# Tuning a minibinder against an RCK C-terminal domain

The target is a bacterial RCK C-terminal domain-containing protein, with this sequence: MLDTDVTISQTNYILGLIEQAIPDRAFIHLLNLRHADLAIIEATISEESPVAHQTVGEVDLPVSCVIAAIARRADVIVPGPDTEILPFDEIIAVTHRTEEDELRRLLVPD

The starting design is a 74-residue minibinder: MSSREEIREMIKEVAEKVDRLLEESGQPTDETLEEVFEEALKELPPLGFDDDTVRRIIEALLAAIKKLLAEESG

Modelled complex:
């Protein structure tokens, strides 16, 4: 006999594991703020990324995109314009939905 | 690995509260947004992170959301 509450918890955990098991997903749509037309995304920077080894200030972000945090190994960095983006960094950004595709092309090469 | 999952869960919980506020208000003030973020921080379960790291992530998300919302009204 399994409780419904346990099932809901297991479902959320399993969804997280499935997301991590897809190794080619360098750009992940985490969540929408539907009533502001914003999206929160996570992007993993490859060595081939156009932004690798650039500073945040050097990257031509779309005007309605903000890099909120960079997860690097076990650390979280709140970036400034002089913060260098490195391969394997995980970028957490907030973007207007209309610029999400442009942001993806900027961070993740085709 | 568990820290990535904890960060994602924290982001989702905060964002859901903000989206509900946006549904109710449409154009919340910065003060109201800050109140929702503070409530979300208090409701987070005990995490493996220290409190300063959690606060820095949430404050960075708040600042990003506020910036983008302000640009819509300008």
């Amino acid at each position: 006999m399994l409780d419904t509450d346990v099932t809901i918890s297991q479902t959320n955990y399993i969804l997280g594991l499935i997301e991590q098991a897809i190794p080619d997903r360098a750009f992940i749509h985490l969540l929408n703020l539907r009533h502001a037309d914003l999206a929160i995304i996570e992007a993993t920077i490859s060595e081939e990324s156009p932004v690798a080894h650039q500073t945040v200030g050097e990257v031509d972000l779309p005007v309605s995109c903000v890099i909120a945090a960079i997860a690097r190994r076990a650390d979280v960095i709140v970036p400034g314009p002089d913060t260098e983006i490195l391969p394997f960094d995980e970028i957490i950004a907030v973007t207007h939905r209309t610029e999400e595709d442009e942001l993806r092309r900027l961070l993740v090469p085709d | 690995m568990s820290s990535r999952e904890e960060i994602r869960e924290m982001i989702k919980e905060v964002a859901e509260k903000v989206d509900r506020l946006l549904e109710e208000s449409g154009q919340p003030t910065d003060e109201t947004l800050e109140e929702v973020f503070e409530e979300a921080l208090k409701e987070l379960p005990p995490l493996g992170f220290d409190d300063d790291t959690v606060r820095r992530i949430i404050e960075a998300l708040l600042a990003a959301i506020k910036k983008l919302l302000a640009e819509e009204s300008g």

The site consists mostly of target strands, where the hydrophobic Leu30, Leu31, Leu33, Ile40, Val66, Ala68, Ile92 and Val94 are bordered by polar residues such as His35, Glu42, Glu90 and His96. The binder meets it with helix 1, helix 3 and its N-terminal loop. All structures and binding effects described here are computed predictions, not measurements.

Each trial makes substitutions in the reference, the best design so far, and is compared with it. The starting design is the first reference.

## I57A+E72M

What follows from making I57A+E72M in helix 3? The variant is predicted to bind more weakly and is dropped. Binder Ile57 rests against target Val76, which the short alanine only grazes. Met72 touches target Ala36 but gives up the hydrogen bond from Glu72 to target His96. Either loss could account for the result.

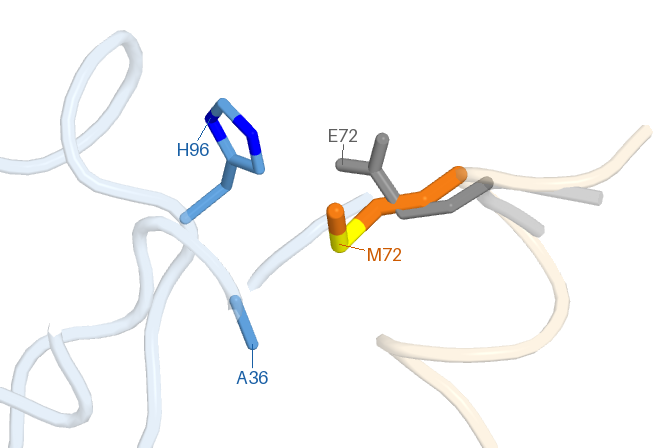
E72M near target Ala36 and His96, with the old binder laid onto the new pose, the old side chain gray, the new one orange and target residues blue. Dashes in these pictures mark polar contacts in a single prediction; the description keeps to bonds found in a majority of the models.

## V18W+A64V

How does the binder respond to V18W in helix 1 with A64V in helix 3? It ranks far worse, and no reliable bound arrangement emerges. In the reference, binder Val18 has no consistent target contact, while Ala64 nestles against target Val66, Ala68 and Val94. Tryptophan might disturb the binder's own fold, or valine might crowd the interface.

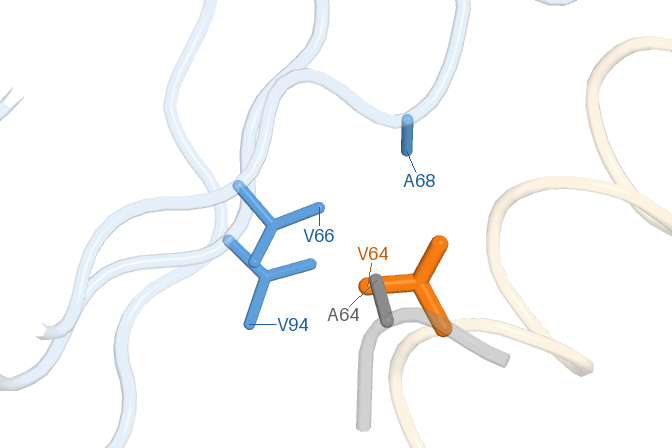
A64V with target Val66, Ala68 and Val94.

## A64I+E72N

What about A64I+E72N, both in helix 3? Predicted binding is weaker. Binder Ile64 keeps the alanine's partners, and Asn72 hydrogen-bonds to target His96 and the Ala36 backbone. However, binder Ile65 loses target Val94, and Leu68 loses target Val66. The larger residue at 64 may fit at its neighbours' expense.

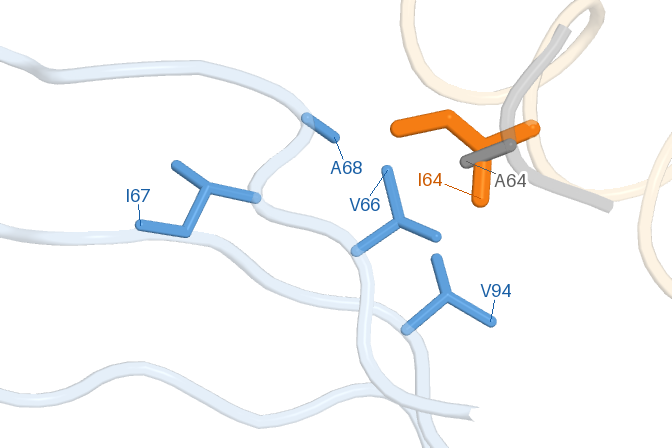
A64I beside target Val66, Ile67, Ala68 and Val94.

## A15S+A64Y

Where does A15S+A64Y leave the design? It ranks far worse, with no dependable model of the complex. Serine puts a polar group where Ala15, in helix 1, touches the hydrophobic target Leu31. Tyrosine brings a large ring to the spot binder Ala64 fills with a methyl group. Crowding is plausible, though the two effects cannot be separated.

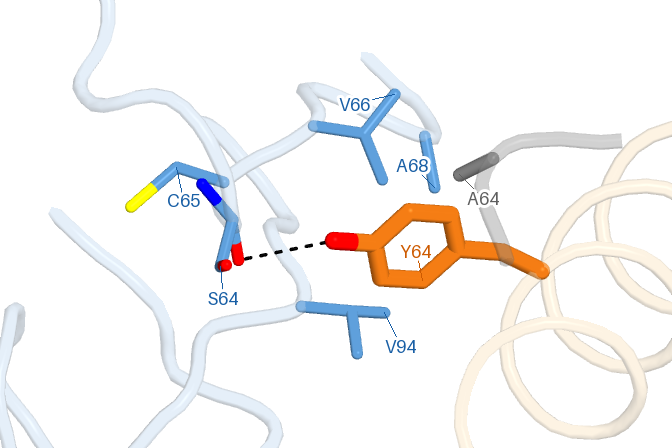
A64Y among target Ser64, Val66, Ala68 and Val94.

## R4H+A64M

How does R4H, in the N-terminal loop, fare alongside A64M? The pair is predicted to bind much more weakly. Binder His4 replaces the arginine's salt bridge to target Glu90 with a hydrogen bond, and also reaches target Ala71 and the Arg73 backbone. Met64 touches target Val66 and Ile67 but loses Ala68 and Val94, and binder Ala60 also leaves target Ala68. This suggests that helix 3 sits less well.

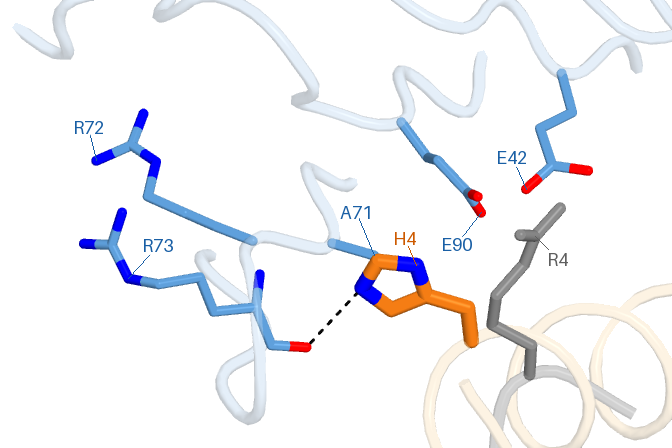
R4H near target Ala71, Arg73 and Glu90.

## D19I+L68T

What comes of D19I in helix 1 and L68T in helix 3? The design ranks worse. Binder Asp19 hydrogen-bonds to target His35 and the backbone of Arg34 and His35. Isoleucine's side chain cannot do this, and instead lies against target Leu31, Leu33 and Ile40. Thr68 loses the leucine's contact with target Val66 while gaining Thr95 and His96. The whole binder shifts, perhaps because it has lost a polar anchor.

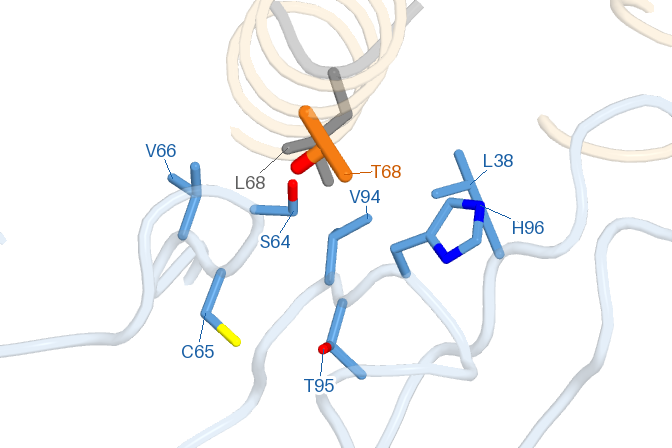
L68T with target Leu38, Ser64, Val66, Val94, Thr95 and His96.

## R4H+L61F

What happens when R4H is paired with L61F in helix 3? The ranking is about the same, so the reference stays. Binder His4 repeats its earlier contacts. Phe61 leans on target Ile40 and Val94, where leucine only brushes the surface, but binder Ala60 and Ile65 lose contact with target Ala68 and Val94, respectively. Since R4H is tolerated here, A64M is the likelier cause of the earlier large drop.

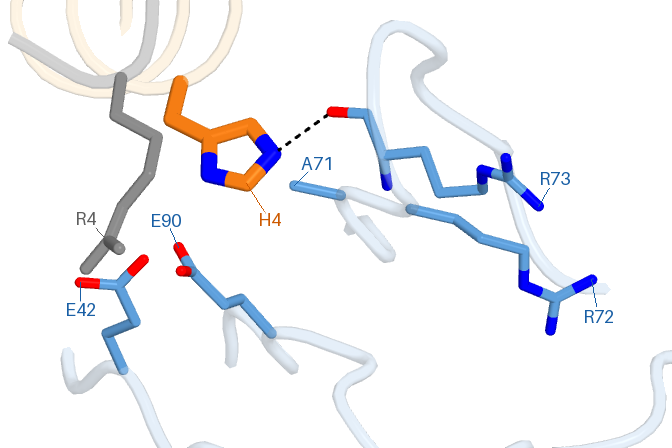
R4H beside target Glu42, Ala71, Arg73 and Glu90.

## A15F+K67V

What is the effect of A15F in helix 1 with K67V in helix 3? The variant is predicted to bind more tightly and becomes the reference. Binder Phe15 keeps the alanine's contact with target Leu31 and extends to Ile40, while Val67 gives up the lysine's contact with target Val66. A ring covering more hydrophobic surface is the likelier source of the gain, although neither substitution is tested alone.

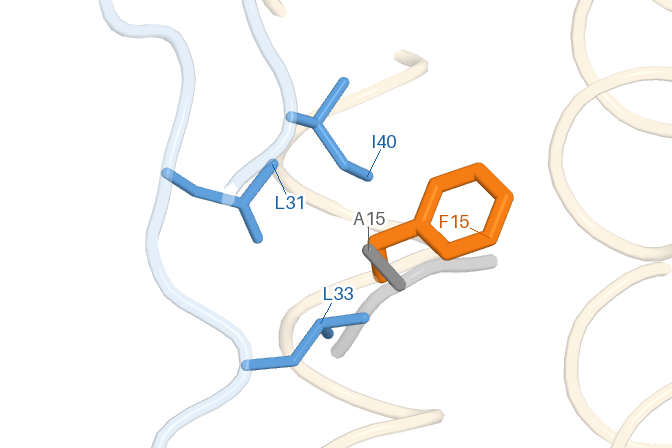
A15F with target Leu31, Leu33 and Ile40.

## D19W+A60F

How does D19W+A60F, an aromatic residue in each contacting helix, turn out? It ranks far worse, and its placement on the target is uncertain. Tryptophan cannot reproduce binder Asp19's hydrogen bonds around target Arg34 and His35. Phenylalanine needs far more room than binder Ala60, which lies against target Ala68. Either change could unseat the binder.

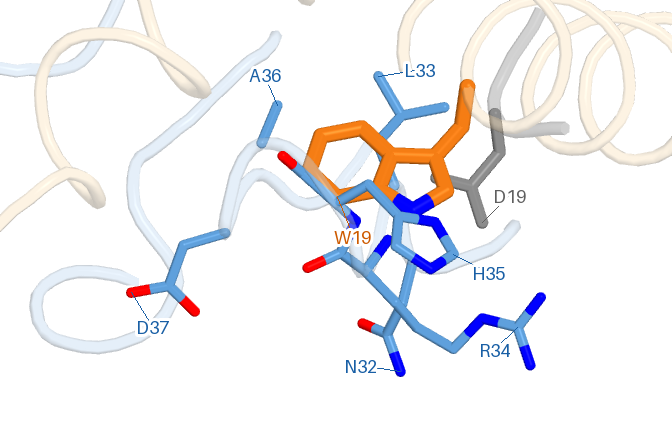
D19W near target Leu33, Arg34 and His35, with the variant laid onto the earlier design's pose.

## E23T+L61F

What does E23T in helix 1 do together with L61F? Binding is predicted to be much weaker. Binder Phe61 keeps target Ile40, Ala68 and Ile92, which Leu61 contacts in this reference, and adds Val94. Thr23 loses the glutamate's contact with target His35, and binder Asp19 loses its hydrogen bonds to that histidine. The disturbed polar edge may be responsible, but L61F could also fit differently now that Phe15 shares target Ile40.

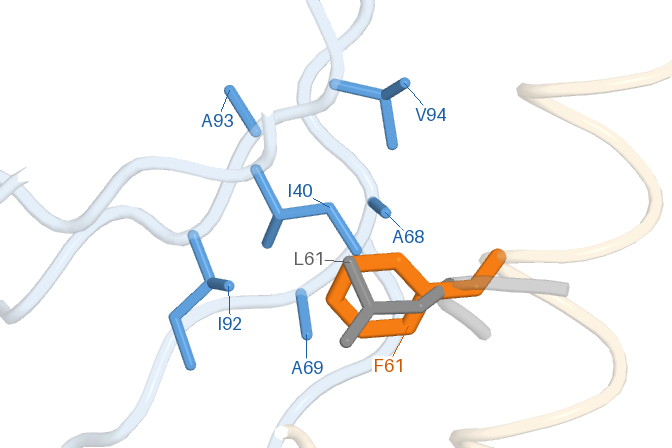
L61F among target Ile40, Ala68, Ile92 and Val94.

## S3I+K12R

What results from S3I in the N-terminal loop and K12R in helix 1? The design ranks better, and both substitutions are carried forward. Binder Ser3 has no lasting target contact, whereas Ile3 settles against target Glu42, Ala71, Glu90 and Ile92, and its backbone hydrogen-bonds to Glu90. Lys12 touches target Leu30, while Arg12 hydrogen-bonds to its backbone. These gains apparently outweigh the loss of binder Arg4's salt bridge to target Glu90.

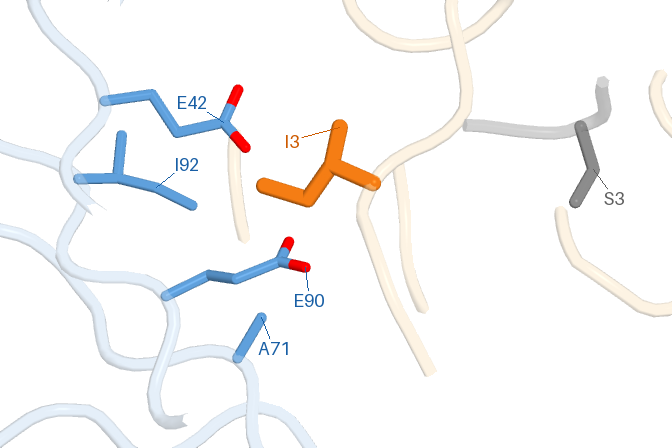
S3I with target Glu42, Ala71, Glu90 and Ile92, the old binder laid onto the new pose.

## R56M+L68W

How does helix 3 take R56M+L68W? The variant is predicted to bind more weakly. Binder Met56 still touches target Val76 but cannot make the arginine's hydrogen bond to its backbone. Trp68 keeps target Leu38 and Ser64 and reaches His96, yet loses Val66 and Val94. Leucine's shape seems better matched to this hydrophobic patch, though the missing hydrogen bond may matter too.

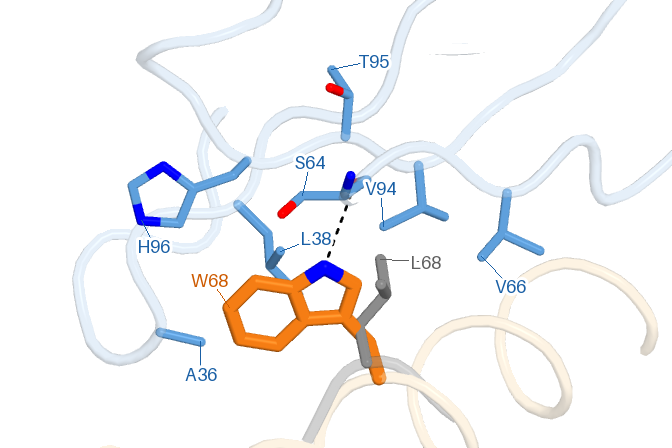
L68W near target Leu38, Ser64, Val66, Val94 and His96.

## D19E+I57R

What happens with D19E in helix 1 and I57R in helix 3? The design ranks far worse. Binder Glu19 trades the aspartate's hydrogen bonds with target His35 for a salt bridge to Arg34. Arg57 keeps the isoleucine's partners, target Val76 and Ile92, but brings a charge to a nonpolar surface, which may be costly. Binder Ile3 also loses much of its grip, including its hydrogen bond to target Glu90.

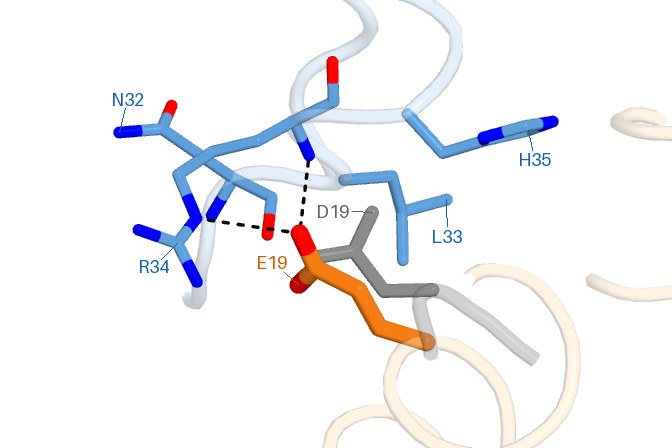
D19E with target Leu33, Arg34 and His35.

## T53K+A60S

Where does T53K+A60S, in helix 3, take the design? It is predicted to bind more tightly and becomes the new reference. Binder Lys53 keeps the threonine's contact with target Val76 and reaches Ala74, hydrogen-bonding to its backbone. Ser60 stays against target Ala68, as alanine does, and adds a hydrogen bond to that backbone. Both plausibly help by satisfying exposed backbone groups while preserving the packing.

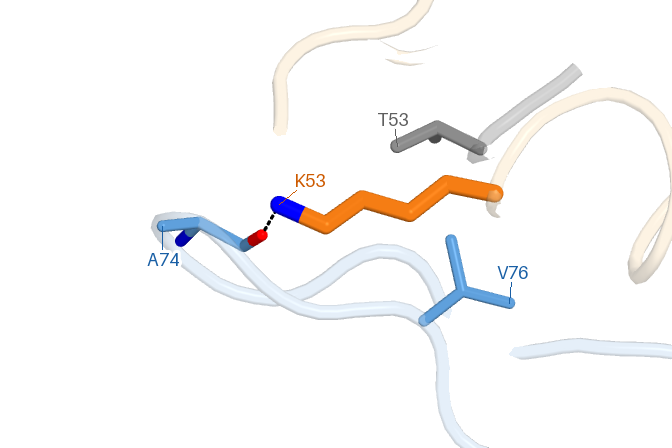
T53K with target Ala74 and Val76.

## D19E+E72Q

How does D19E behave alongside E72Q in helix 3? Predicted binding is essentially unchanged, and neither substitution is kept. Binder Glu19 retains the hydrogen bonds to the target Arg34 and His35 backbone, swapping the one to the histidine side chain for a salt bridge with Arg34. Gln72 bonds to the target Ala36 backbone instead of His96. Glutamate's tolerance here points toward I57R as the earlier problem, although the references differ.

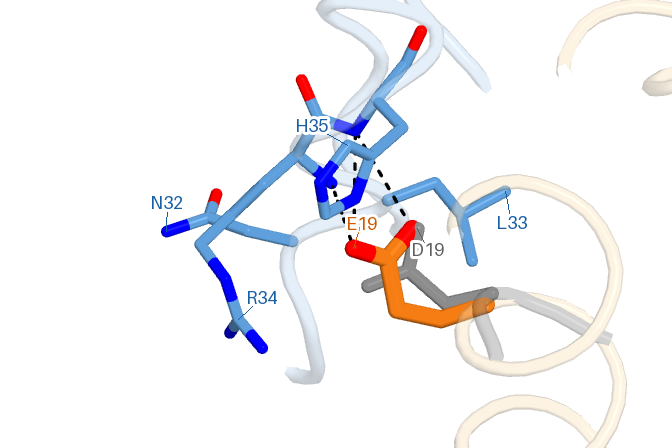
D19E beside target Leu33, Arg34 and His35.

## R4I+E71L

What do R4I in the N-terminal loop and E71L in helix 3 bring? The variant ranks worse and is set aside. Neither arginine nor isoleucine at binder position 4 holds a steady target contact in this background, and Leu71, like the glutamate, only skims target Val63. Binder Arg12 loses some contact with target Leu30, but the contacts offer no clear explanation.

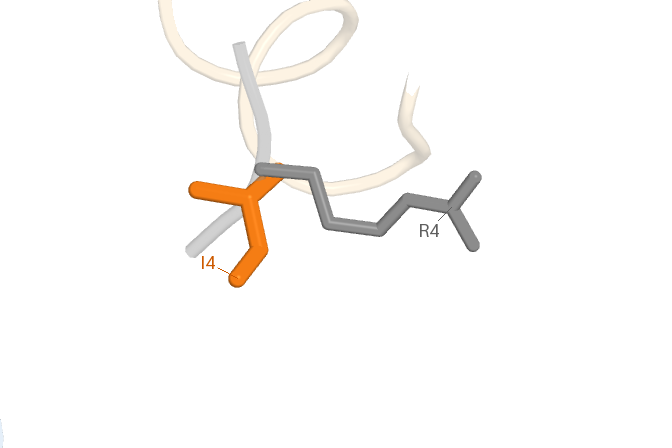
R4I, with no target residue close enough to be drawn.

## The final design

The best design carries S3I+K12R+A15F+T53K+A60S+K67V. It ranks far better than the start, and its interface is predicted with confidence.

Its sequence is: MSIREEIREMIREVFEKVDRLLEESGQPTDETLEEVFEEALKELPPLGFDDDKVRRIIESLLAAIKVLLAEESG

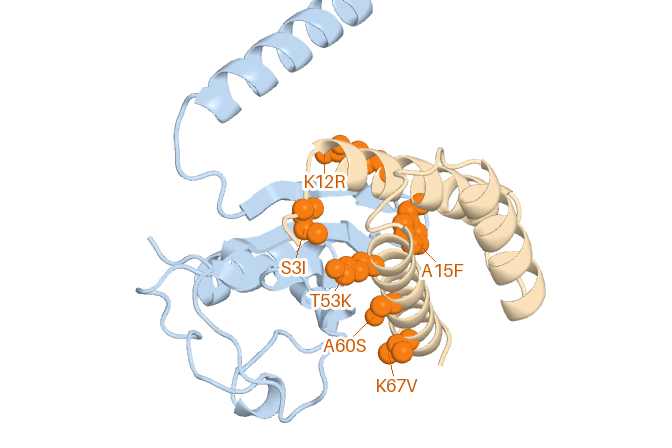
The final complex, with the target pale blue, the binder pale orange and the side chains that differ from the start as orange spheres.

## What does this target want from a binder?

The predictions favor a hydrophobic centre with well-matched side chains, though substitutions always come in pairs, so individual preferences are inferred. Binder Ile11 and Phe15 cover target Ile40, while Ile57, Leu61, Ala64, Ile65 and Leu68 span the surface from target Val76 and Ile92 to Val66, Val94 and Leu38. Ile3 appears to secure the N-terminus near target Ala71 and Glu90.

Around that centre, the predictions favor hydrogen bonds to the target's backbone. Binder Arg12 reaches target Leu30, Lys53 reaches Ala74, Arg56 reaches Val76 and the small Ser60 reaches Ala68. An acidic residue at binder position 19 suits target Arg34 and His35, with Glu23 alongside.

The predictions argue against enlarging binder Ala64, placing a ring at 60, making 19 hydrophobic, shortening or charging Ile57, and replacing Leu68 with threonine or tryptophan. New contacts seem to help most when they leave the existing packing and polar anchors largely in place.